Interviewer: The target is a bacteriophage protein, and its site is a stretch of strand with neighbouring loops and a short helical turn. The binder is a 90-residue minibinder.

The target sequence is: MASGDTLLAFFPPDNEPPASNYATLDTRNNHPVLDFDAVTAETALFTGILPRNYAGGGITVYIHAALSGAIAGTLGWLMAFERLSDMTMDMDADSFAADQAVTAATVPGTSGVILVLSAAVSNGANMDSIAAGEAFRLRIKRDVANDTAAGDAELIAVELKET

The starting binder is: SYEVEEVPWDDSMSKGKQLAALKGMTPWDAHLVMSRVLKMLRLDDIEPGESIRVVRDKDGKIREVTLFLRPKASGETIELTFRLGGRPLQ

How do the two meet?

Designer: All structures and outcomes here are computed estimates, not measurements. The binder's second helix lies across target residues including Pro13, Pro17, Leu25 and Thr27, while its first helix and a nearby loop reach target Asp26. Each trial makes a replacement in the baseline, the best design so far.

Interviewer: What does Met34Ile do to predicted affinity for the target?

Designer: It reduces it sharply. Met34, on the binder's second helix, rests against target Leu25, Asp26 and Thr27. With isoleucine, no reliable bound arrangement emerges. A shorter side chain that branches near the backbone may be unable to follow this strand as flexible methionine does.

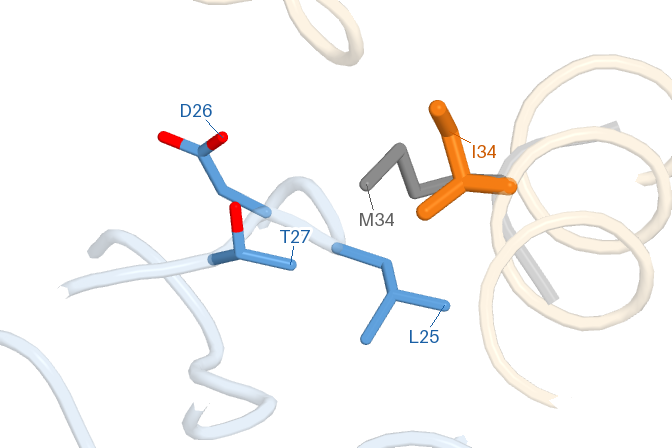
Met34Ile, with the old side chain in gray, the new one in orange, and target Leu25, Asp26 and Thr27 in blue. These views use one predicted model apiece and draw its polar contacts as dashes; the text counts only contacts that most of the models share.

Interviewer: Does Ser14Asn strengthen the modelled binding?

Designer: No, binding is predicted to weaken. Ser14, in a binder loop, hydrogen-bonds to target Asp26. Asparagine keeps that bond and adds packing against the same residue, so the contacts don't explain the decline.

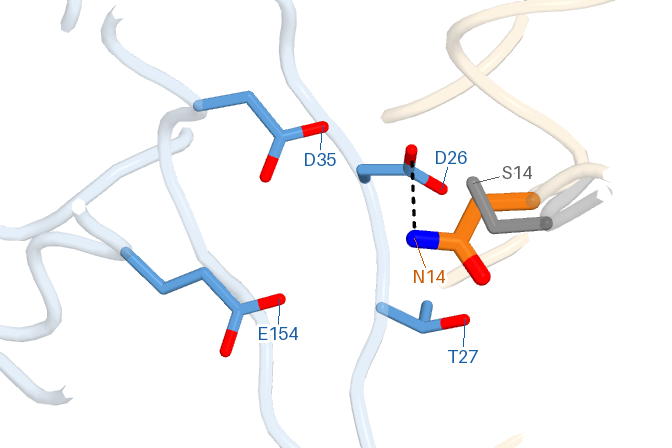
Ser14Asn beside target Asp26, Thr27, Asp35 and Glu154.

Interviewer: What does Ala20Leu do to the binder's computed affinity?

Designer: It lowers it. Ala20, on the binder's first helix, only grazes target Tyr22 and Thr24, and leucine presses against both. Farther off, binder Asp44 gains contacts with target Asn29 and Asn30, while binder Asp45 loses its hydrogen bond to Asn30. The extra bulk may shift how the binder sits.

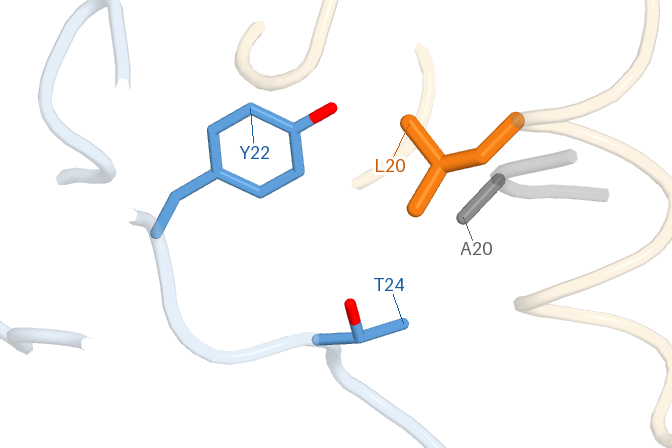
Ala20Leu beside target Tyr22 and Thr24.

Interviewer: Does His31Ile change how well the binder is expected to hold on?

Designer: Yes, the predicted hold is greatly reduced. His31, on the binder's second helix, hydrogen-bonds to the backbone of target Pro13 and Asn15 and nestles among those residues, Pro17 and Leu25. Isoleucine's side chain cannot make such bonds, which may be why the binder no longer has a dependable placement.

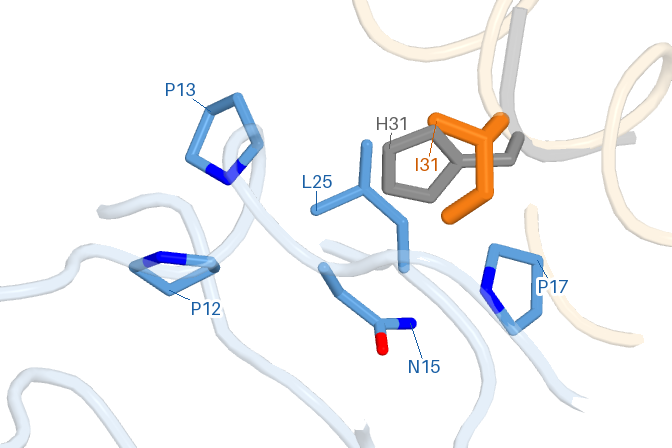
His31Ile among target Pro12, Pro13, Asn15, Pro17 and Leu25.

Interviewer: Does Ser35Val strengthen predicted binding?

Designer: Yes, it strengthens it. Ser35, on the binder's second helix, hardly reaches target Pro13 and Leu25, whereas valine packs against both, plausibly a better match for their nonpolar surfaces. Binder Ala20 also gains contact with target Tyr22, and binder Arg42 and Leu43 with target Asn30. In exchange, binder Gly16 and Met34 lose contacts with target Asp26, and binder Asp45 its bond to Asn30. Ser35Val joins the baseline.

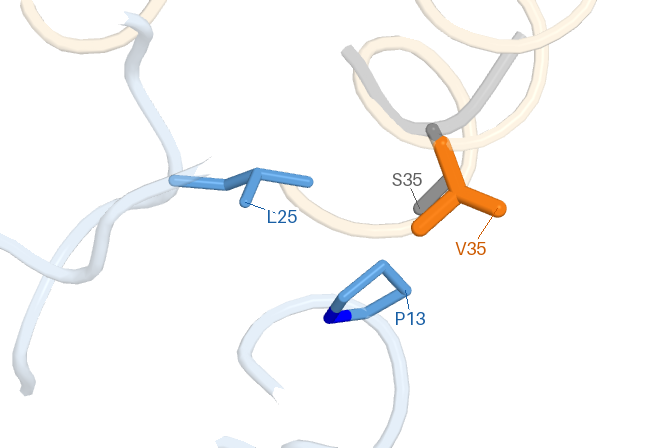
Ser35Val beside target Pro13 and Leu25.

Interviewer: What does Ile62Thr do to the modelled affinity?

Designer: It raises it, and the replacement is carried forward. Neither residue at this binder loop position makes lasting contact with the target, and binder Pro27 loses its packing against target Pro17. The contacts leave the gain unexplained.

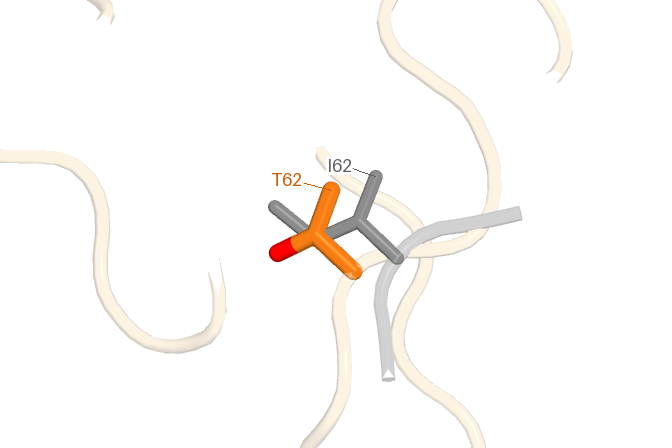
Ile62Thr, with no target residue near enough to draw.

Interviewer: What does Asp44Tyr do to the binder's expected affinity?

Designer: It lowers it substantially. In this baseline, binder loop residue Asp44 lies against target Thr27 and Asn30. It hydrogen-bonds to Thr27 and the backbone of target Asn29 and Asn30, and its own backbone bonds to Asn30. Tyrosine keeps none of this, and binder Arg42 and Leu43 also lose Asn30, though binder Pro27 regains target Pro17. A bulky ring probably cannot fit where the small carboxylate does.

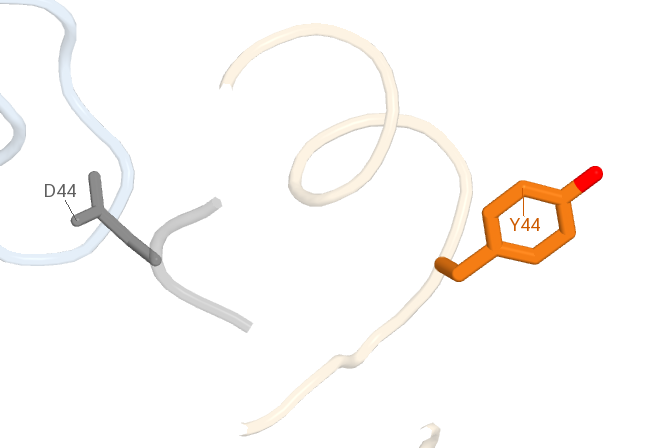
Asp44Tyr, with the old binder overlaid on the new pose and no target residue near enough to draw.

Interviewer: Does Leu38Lys alter the predicted hold on the target?

Designer: Yes, it becomes much weaker. Leu38, on the binder's second helix, sits against target Leu25, Thr27 and Pro32. Lysine loses Leu25, and binder Asp44 stops packing against Thr27. A charged side chain seems a poor cover for this largely nonpolar patch.

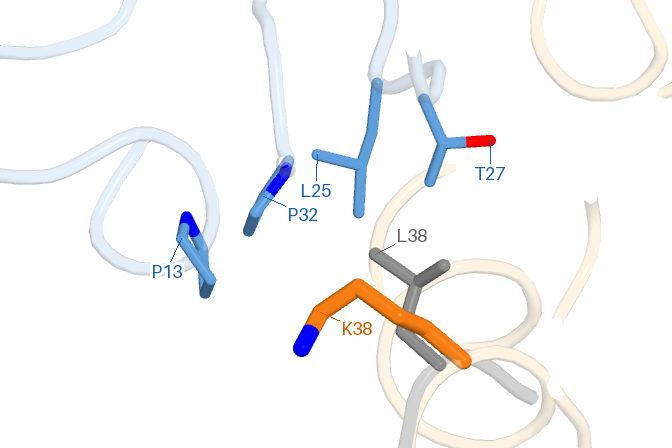
Leu38Lys among target Pro13, Leu25, Thr27 and Pro32.

Interviewer: What does Arg42Tyr do to computed affinity for the target?

Designer: It reduces it. Arginine and tyrosine at this binder loop position both lean on target Asn30, but binder Asp44 loses its packing against target Thr27. The cost may come from disturbing that neighbour.

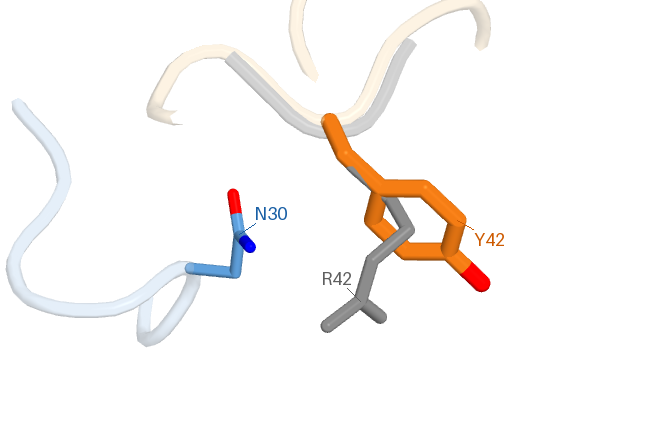
Arg42Tyr beside target Asn30.

Interviewer: Does Arg42Met strengthen the modelled binding?

Designer: No, predicted binding gets weaker. Methionine only brushes target Asn30, where arginine rests against it. Binder Pro27 regains target Pro17, but binder Asp44 again loses its packing against target Thr27. Both replacements share that loss, suggesting that arginine helps position the binder's loop.

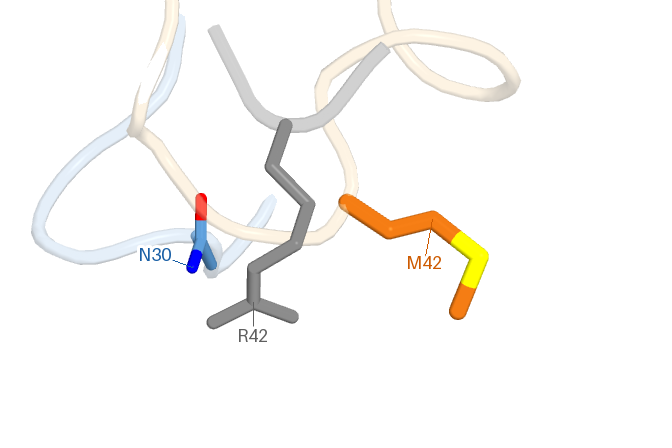
Arg42Met beside target Asn30.

Interviewer: What does Ala20Leu do to the current baseline's predicted affinity?

Designer: It lowers it here too. Binder Ala20 now packs against target Tyr22. Leucine adds target Thr24, but binder Pro27 loses target Ala19. In both backgrounds, more contact here comes with a loss elsewhere, so a small residue probably seats the binder better.

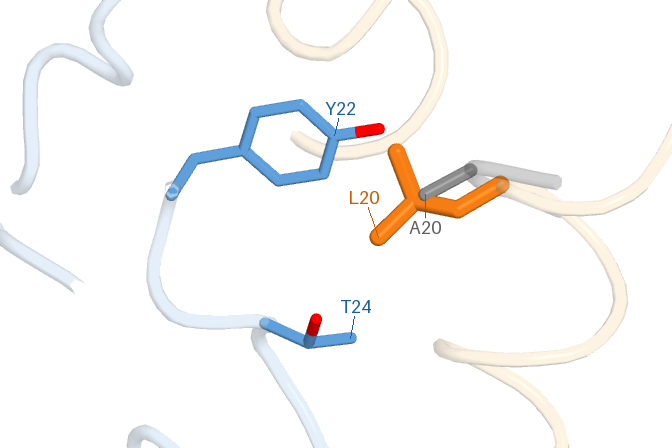
Ala20Leu beside target Tyr22 and Thr24.

Interviewer: Does His31Trp change how well the binder is expected to hold on?

Designer: Yes, the predicted hold is far weaker, and no trustworthy bound structure emerges. Tryptophan is aromatic and can donate a hydrogen bond, but it may be too large to take histidine's place against the backbone of target Pro13 and Asn15. Together with isoleucine, it suggests that both shape and bonding geometry matter.

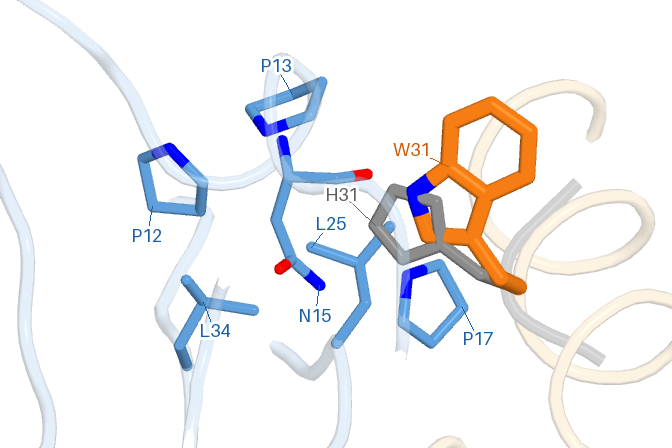
His31Trp among target Pro12, Pro13, Asn15, Pro17, Leu25 and Leu34.

Interviewer: What does Ile46Val do to modelled affinity for the target?

Designer: It raises it, so it enters the baseline. This position is on the binder's second strand, and neither side chain touches the target consistently. Trimming it might help the nearby binder loop settle, but the contacts offer no explanation.

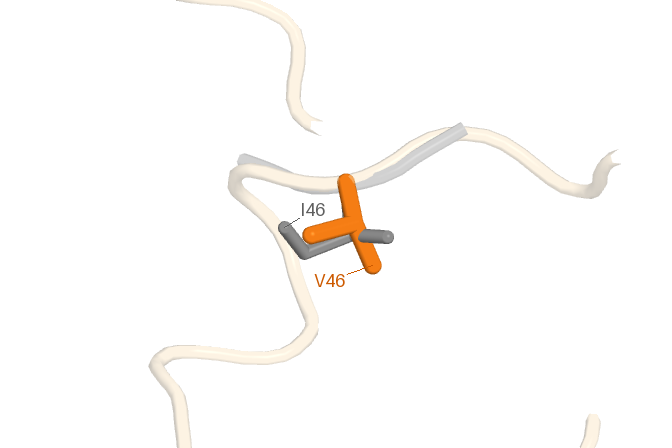
Ile46Val, with no target residue near enough to draw.

Interviewer: Does Asp44Glu strengthen predicted binding?

Designer: No, it weakens it. Glutamate keeps the charge and the hydrogen bonds to the backbone of target Asn29 and Asn30, but loses target Thr27. Binder Leu38 also loses target Pro32, and binder Leu43 its backbone bond to Asn30. The extra carbon probably pushes the binder's loop out of position.

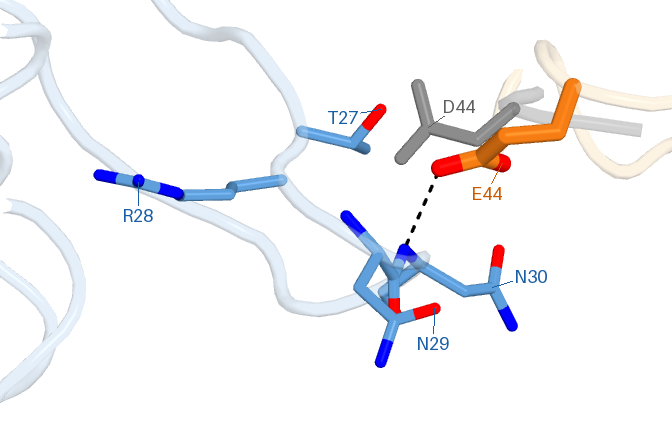
Asp44Glu beside target Thr27, Arg28, Asn29 and Asn30.

Interviewer: What does Asp44Leu do to the binder's computed affinity?

Designer: It lowers it greatly. Leucine branches like aspartate but lacks its oxygens, and it keeps no stable target contact. Binder Arg42 and Leu43 lose target Asn30, while binder Ser14 picks up target Thr24 and Asp35, and binder Gly16 forms a backbone bond with target Leu25. The binder appears to shift once its polar anchor is gone.

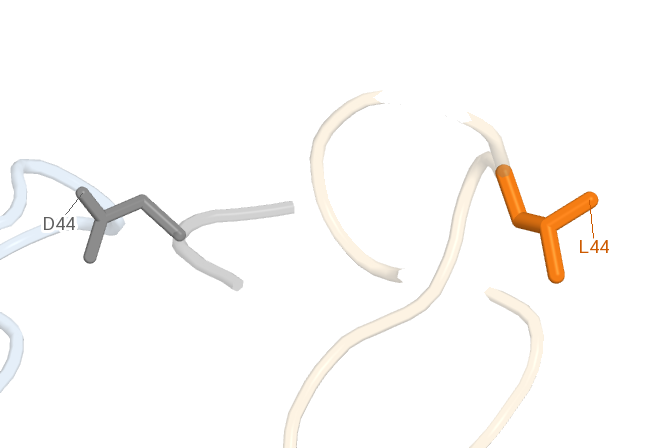
Asp44Leu, with the old binder overlaid on the new pose and no target residue near enough to draw.

Interviewer: Which design comes out best overall?

Designer: Ser35Val+Ile46Val+Ile62Thr, which is predicted to bind far better than the start and has a confidently modelled interface.

Its sequence is: SYEVEEVPWDDSMSKGKQLAALKGMTPWDAHLVMVRVLKMLRLDDVEPGESIRVVRDKDGKTREVTLFLRPKASGETIELTFRLGGRPLQ

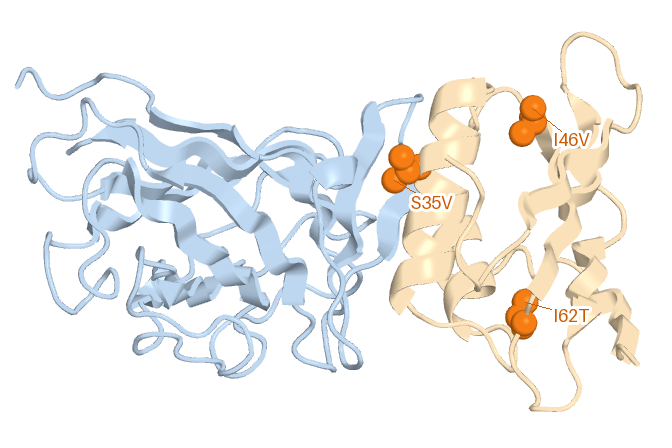
The whole final complex, with the target in pale blue, the binder in pale orange and the side chains of Ser35Val+Ile46Val+Ile62Thr as orange spheres.

Interviewer: What does this target want from a binder?

Designer: The predictions favor a binder helix with His31 bonding to the backbone of target Pro13 and Asn15, and nonpolar Met34, Val35 and Leu38 covering the target's patch of Pro13, Leu25, Thr27 and Pro32. Binder Pro27 and Trp28 extend the interface, though no trial tests them. In the binder loop after that helix, the predictions favor short, polar Asp44 against target Thr27, Asn29 and Asn30, with the binder's Arg42 alongside. They also prefer small binder residues at 14 and 20 and, for unclear reasons, Val46 and Thr62 outside the interface.

On the binder, they disfavor isoleucine or tryptophan at 31, isoleucine at 34, lysine at 38, tyrosine or methionine at 42, and a longer or nonpolar side chain at 44.